The target is 4-oxalocrotonate tautomerase from Bacillota.

Target sequence: MPYINLKLAKGRTIEQKKRFVKAITKEAVEILNVKAEWVTVVTDEYDRSNWATGGELHSIKFGEGCGKMGVEEKVGKELLSLKEE

Starting minibinder: SEEEFEELYLEEIKKFGPTSLKIDKDEGLILAQFSEDVGLQIEITVPEDEQDVSIKDVIRLFIKVIKILRVLLFGLEEDEEELEELEEELNN

In silico complex, binder last:
């Protein structure tokens, strides 16, 4: 049974989760040639103060709070900057 | 050709962040990646007793998962072609 584990900052809405779980399961069925009921998707959510990368807490890197959808401003900009250099 | 495929697809995955690939006796093939920007970790585990699942297929799935998450959860990139593909898959 394929198992897909996503560890995310808190703040994802149930609607976001419904959409990505459905999309991920569909891709797994098509790519792995398995039945949808064989695919498990688990979402683990953490406060940003409990998550760190590069030795820095995400609450410091990205601000306090449990993940905004937000996404349009700082988060999107930082992901794009990975490709800049 | 298998080496060529793996090399190409691993390079695509690494564009999104540090990535590891592990083969485990009990858990099977594990492909994991960390996204430093938004606190995202993706792990796909396919047990060895799953039928004809290849390393290529797991890598392809991982790339799709990354793209799905970039569009649906983070709103980071509006690749209209990818977004339309996702919406079509979600609806019908």
């Amino acid at each position: 049974m394929p198992y897909i584990n996503l560890k995310l900052a808190k703040g994802r809405t149930i609607e976001q989760k419904k959409r990505f779980v459905k999309a991920i399961t569909k891709e797994a069925v098509e790519i792995l040639n398995v039945k949808a009921e064989w695919v498990t998707v688990v979402t683990d959510e953490y406060d940003r103060s409990n998550w760190a990368t590069g030795g820095e807490l995400h609450s410091i890197k990205f601000g306090e709070g449990c993940g905004k959808m937000g996404v349009e401003e700082k988060v999107g900009k930082e992901l794009l900057s990975l490709k800049e250099e | 050709s298998e080496e060529e495929f793996e090399e190409l697809y691993l390079e695509e995955i690494k564009k999104f962040g540090p990535t590891s690939l592990k083969i485990d006796k009990d858990e099977g093939l594990i492909l994991a990646q960390f996204s430093e920007d938004v606190g995202l970790q993706i792990e796909i585990t396919v047990p060895e007793d799953e039928q004809d699942v290849s390393i290529k297929d797991v890598i392809r799935l991982f790339i799709k998962v990354i793209k799905i998450l970039r569009v649906l959860l983070f709103g980071l990139e509006e690749d209209e072609e990818e977004l339309e593909e996702l919406e079509e898959e979600l609806n019908n």

All structures and binding changes here are computed, not measured, and reflect how a model rates each variant's predicted interface.

## Variant 1

What follows from E43Q in the binder's third strand and R60S in its second helix?

Prediction: Computed binding falls sharply, and the starting design remains the reference. Binder E43 had paired backbones with target N5, and R60 had rested against target I31. The variant cannot be placed reliably, so its contacts cannot explain the loss.

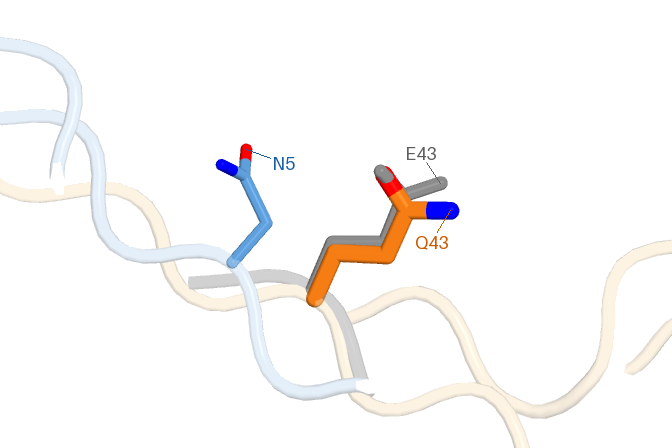
E43Q near target N5, with the old side chain gray, the new one orange and the target blue. Dashes in these pictures mark polar contacts in a single prediction; a bond that most other predictions lack is treated as absent in the text.

## Variant 2

How do L73M and F74I, in the binder's second helix, fare?

Prediction: The variant underperforms in silico and is dropped. Methionine keeps the leucine's contacts with target L8 and F20 but trades Q16 for R12. Isoleucine loses the phenylalanine's faint contacts, including target R12 and M69. Losing the ring may matter, though neither change is tested alone.

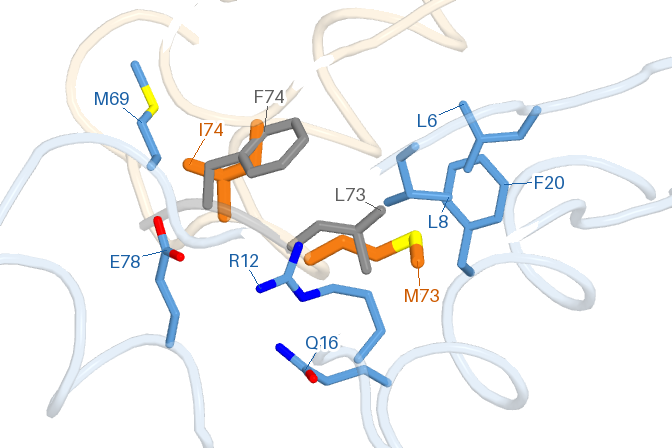
L73M and F74I with target L8, R12, Q16, F20 and M69.

## Variant 3

What about the binder changes L10I, in the first helix, and P47S, in the third strand?

Prediction: Computed binding goes up, making this the reference. Position 10 has no lasting target contact either way. Proline lay against target M1, whereas serine hydrogen-bonds to its backbone. Unlike proline, serine can donate hydrogen bonds, which plausibly suits a strand edge, although L10I could contribute indirectly.

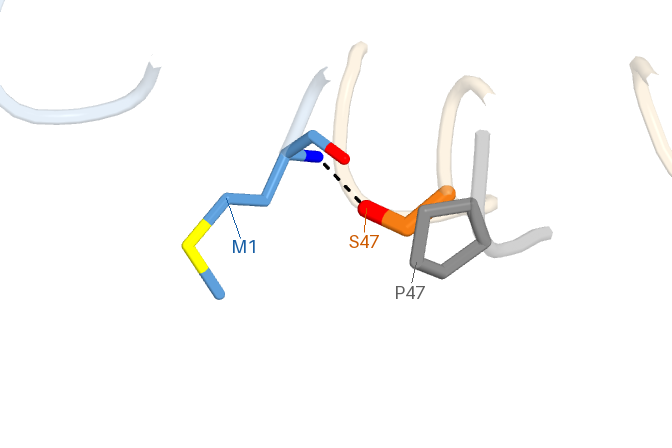
P47S beside target M1.

## Variant 4

What happens with aromatic rings at binder positions 45 and 73, T45F and L73Y?

Prediction: Computed binding holds level, and the reference stands. Binder F45 keeps the backbone bond to target Y3 and also leans on that residue. Y73 retains target R12 and F20, adding L8 and a backbone hydrogen bond to R12. The rings seem tolerated, but their extra contacts bring no net gain.

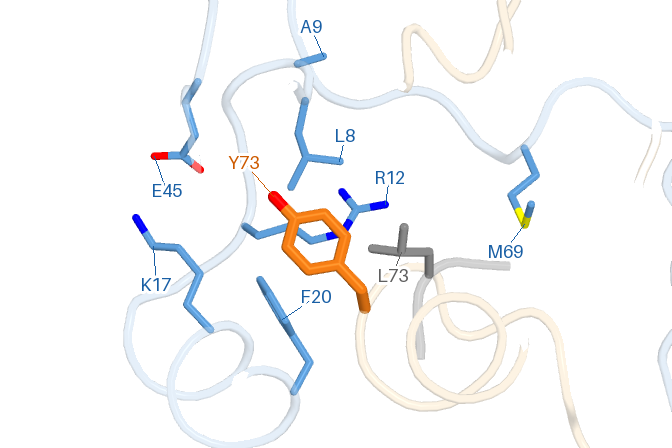
L73Y among target L8, R12, K17 and F20.

## Variant 5

How does the binder respond to L40E in the third strand and I68Y in the second helix?

Prediction: This pair outperforms the reference in silico and replaces it. Binder L40 only grazed the target, while E40 forms a salt bridge with target R48. Y68 keeps the isoleucine's contacts with target F20, A23 and I24 and adds a hydrogen bond to E27. Tyrosine may suit a greasy patch with a polar rim. The binder also shifts, and its Q41 loses a backbone bond to target K7, so credit is hard to assign.

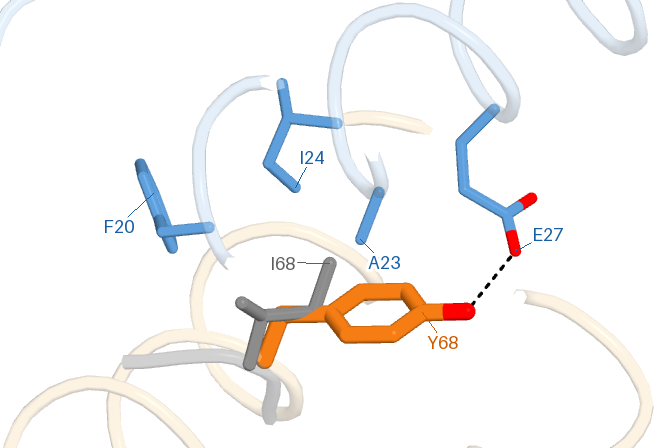
I68Y against target F20, A23, I24 and E27.

## Variant 6

What comes of I42L in the binder's third strand with V65T in its second helix?

Prediction: The variant ties in silico and is not kept. Binder position 42 retains target L80 but loses L79. Position 65 keeps target I24 and exchanges I4 for F20. Both replacements are close in size to the originals, which may explain the tolerance.

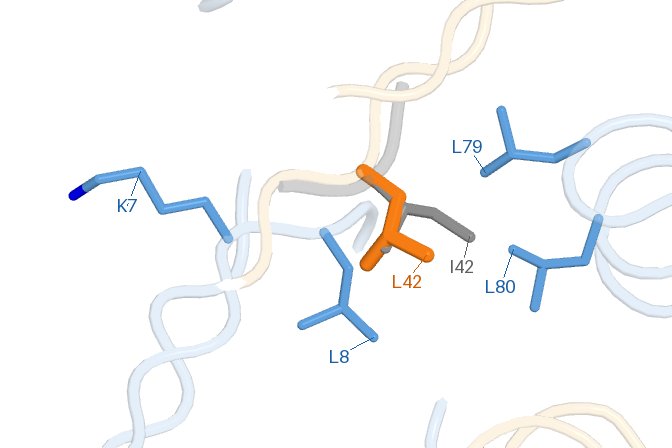
I42L with target K7, L8, L79 and L80.

## Variant 7

And I42R, combined with L90P in the binder's third helix?

Prediction: Computed binding is essentially unchanged, as is the reference. The pose shifts, with binder R42 meeting target L8 instead of L79 and L80. Proline loses the leucine's slight contact with target R19, A23 and K26. Neither original side chain appears essential at this stage.

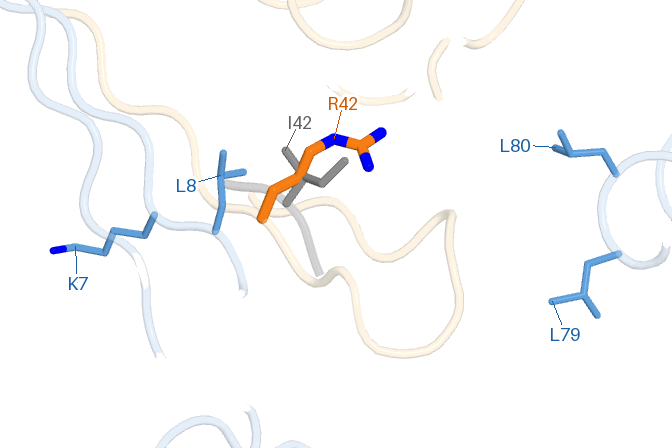
I42R near target K7, L8, L79 and L80.

## Variant 8

What is the effect of L69I and L72A in the binder's second helix?

Prediction: The variant underperforms badly in silico and is discarded. Binder position 69 keeps target L6 but swaps L80 for F20, and position 72 moves from target R19 to F20. Alanine covers less surface, and isoleucine branches closer to the backbone, so either might loosen the helix's fit.

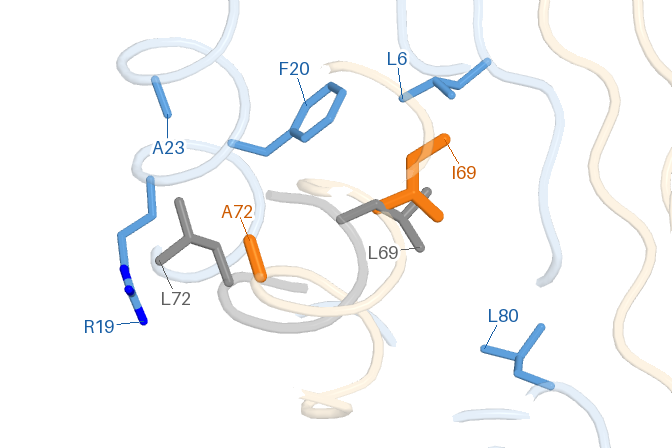
L69I and L72A with target L6, R19, F20, A23 and L80.

## Variant 9

What if the binder trades one glutamate for another, through E40V and L73E?

Prediction: Computed binding drops steeply, so the reference stays. In a shifted pose, binder V40 touches target L8, and the salt bridge to R48 is gone. E73 forms a salt bridge with target R12 but abandons Q16, K17 and F20. The new charge pair probably cannot repay the lost bridge and hydrophobic cover together.

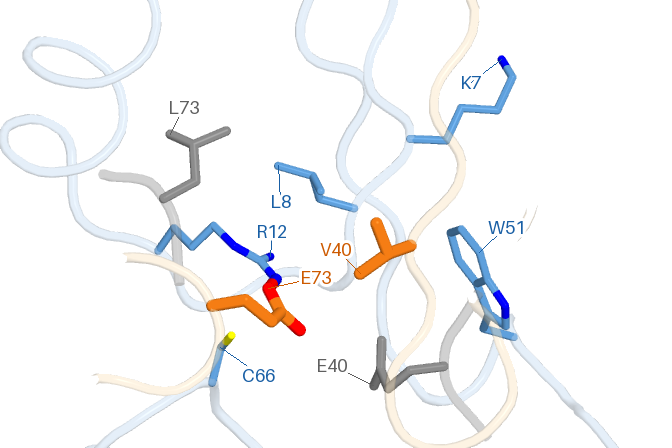
L73E and E40V near target K7, L8, R12 and W51, with the old binder laid onto the new pose.

## Variant 10

How do V38D, in a binder loop, and E89L, in the third helix, compare with the reference?

Prediction: Up goes computed binding, and the variant becomes the reference. Binder E89 sat close to the like charge of target E27. Leucine removes that pairing and lies against target A23, K26 and E27, keeping the backbone bond to K26. Binder L90 also gains contact with target R19 and K22. D38 replaces a lightly engaged valine and puts a negative charge near target E78, so E89L is the likelier cause.

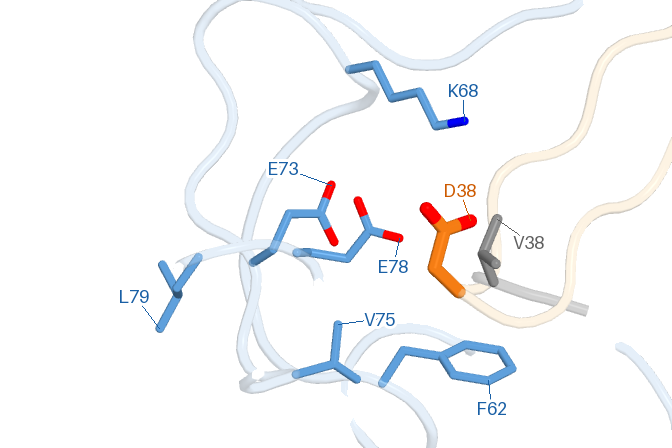
V38D near target F62, V75, E78 and L79.

## Variant 11

What do E43D and I44Y do in the binder's third strand?

Prediction: A large fall in computed binding leaves the reference in place. In the reference, binder E43 pairs with target K7, and I44 touches L6. In the variant, D43 pairs with N5 and Y44 touches I4, while binder S47 loses its backbone bond to target Y3. The strand has slipped by two residues, perhaps because tyrosine is too bulky for the isoleucine's place.

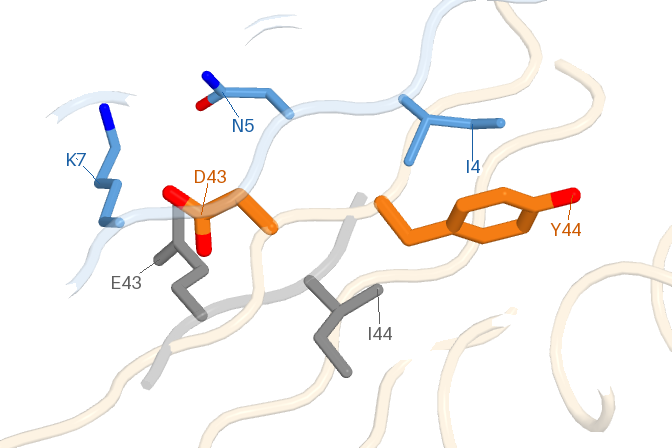
E43D and I44Y near target I4, N5 and K7, with the old binder laid onto the new pose.

## Variant 12

What does I42L do when paired with L76K in a binder loop?

Prediction: There is no appreciable change in silico, and neither change is kept. Both side chains at binder position 42 merely brush target K7 and L8, and position 76 makes no sustained contact. Such marginal sites probably have little influence.

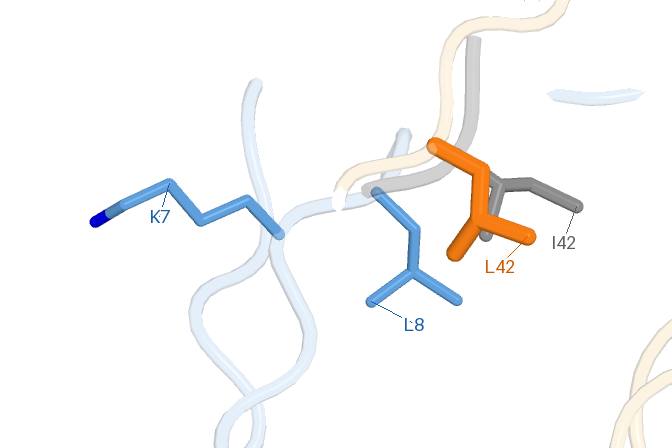
I42L beside target K7 and L8.

## Variant 13

How do E43W and E48D fare along the binder's third strand?

Prediction: The variant matches the reference in silico without replacing it. Tryptophan keeps the backbone bond to target K7 and adds contact with W51. Aspartate still hydrogen-bonds to the backbone of target M1, touching P2 and now L32. Preserving these bonds may matter more than side-chain size.

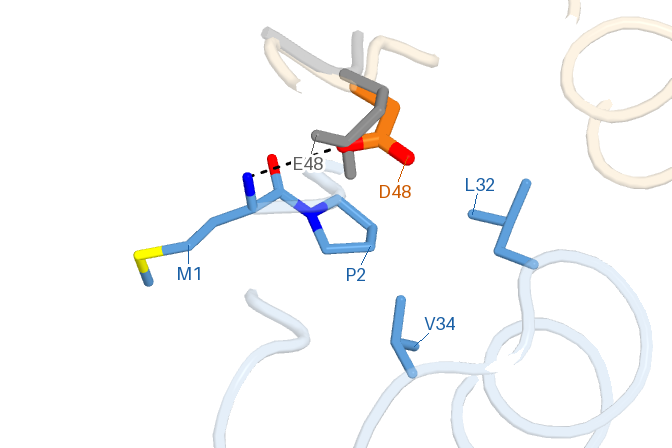
E48D with target M1, P2, L32 and V34.

## Variant 14

What results from shortening two binder side chains, Q41T in the third strand and E50D in a loop?

Prediction: Computed binding stays about where it was, and the reference is retained. Threonine keeps target W51 but loses H58, as does the backbone of binder G39. Aspartate gives up a faint touch on target M1. These contacts appear dispensable.

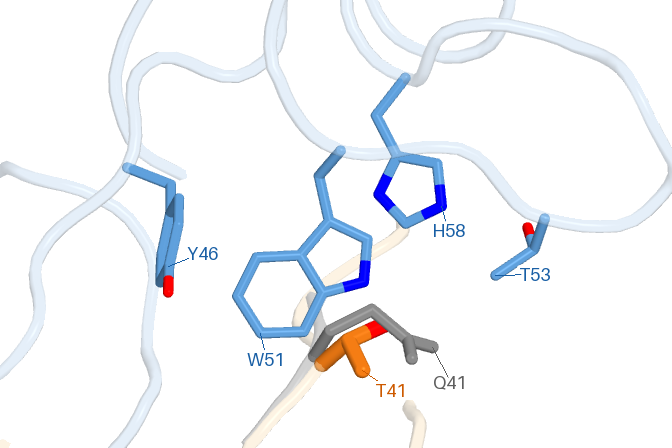
Q41T near target Y46, W51, T53 and H58.

## Variant 15

And E50D alongside another binder loop change, D37N?

Prediction: Again the result is a draw in silico, and the reference continues. Binder D37 and E50 only skimmed target F62 and M1, respectively, and their replacements hold no regular contact. There was probably little to lose.

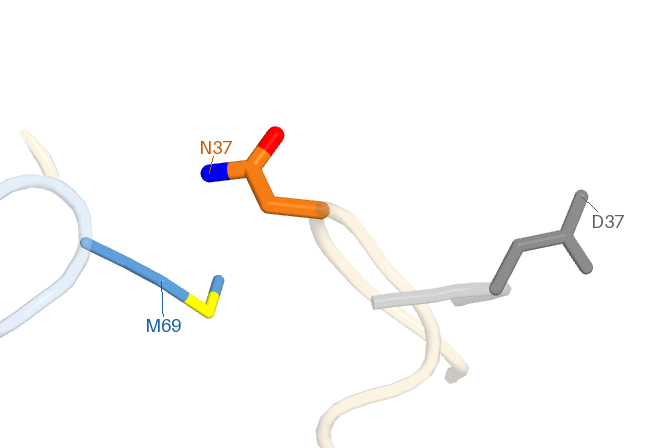
D37N and target M69, with the old binder laid onto the new pose.

## Variant 16

What follows from D49S and E50P in the loop after the binder's third strand?

Prediction: Computed binding hardly moves, and the variant is set aside. Binder position 49 loses its hydrogen bond to the backbone of target M1, and P50 stays clear of the target. Binder E48 and V53 gain contact with target L32, which may compensate.

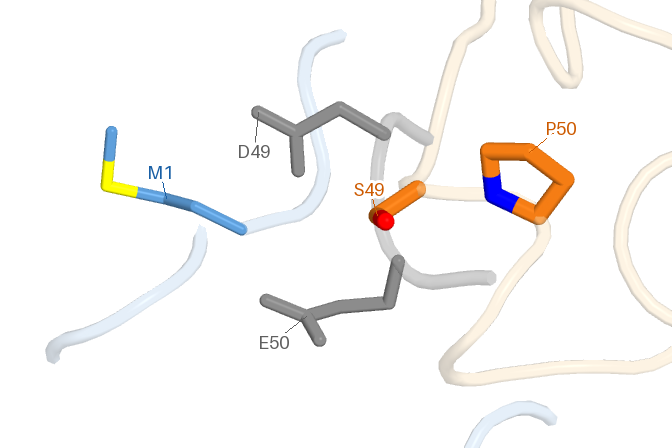
D49S and E50P near target M1.

## What the target wants

The best design is variant 10, which carries L10I, P47S, V38D, L40E, I68Y and E89L and far outperforms the start in silico.

Final sequence: SEEEFEELYIEEIKKFGPTSLKIDKDEGLILAQFSEDDGEQIEITVSEDEQDVSIKDVIRLFIKVIKYLRVLLFGLEEDEEELEELEELLNN

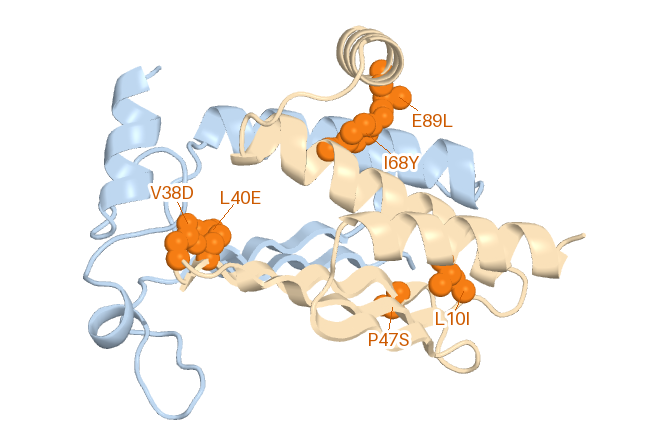
The final complex, with the target pale blue, the binder pale orange and side chains that differ from the start as orange spheres.

The predictions favor a binder strand that pairs with the target's first strand: binder E43, T45 and S47 bond to the backbones of target K7, N5 and Y3. Between them, compact hydrophobic I44 and V46 meet target L6 and I4, while an acidic residue at binder position 48 bonds to target M1.

They also favor a largely hydrophobic helix face, binder L61, V65, Y68, L69, L72 and L73, covering target L6, F20, I24, I31 and their neighbors, with binder F74 against target L8 and R12. Near target E27, the favored residues are a hydrogen-bonding tyrosine at binder position 68, a salt-bridging lysine at 64 and leucine instead of glutamate at 89. Binder positions 37, 42, 49, 50 and 76 look permissive.

Because every change came in a pair, the cautions are inferences. The predictions argue against bulk at binder position 44, shrinking L72 or reshaping L69, putting a charge at 73 while removing E40, and making L73M with F74I or E43Q with R60S.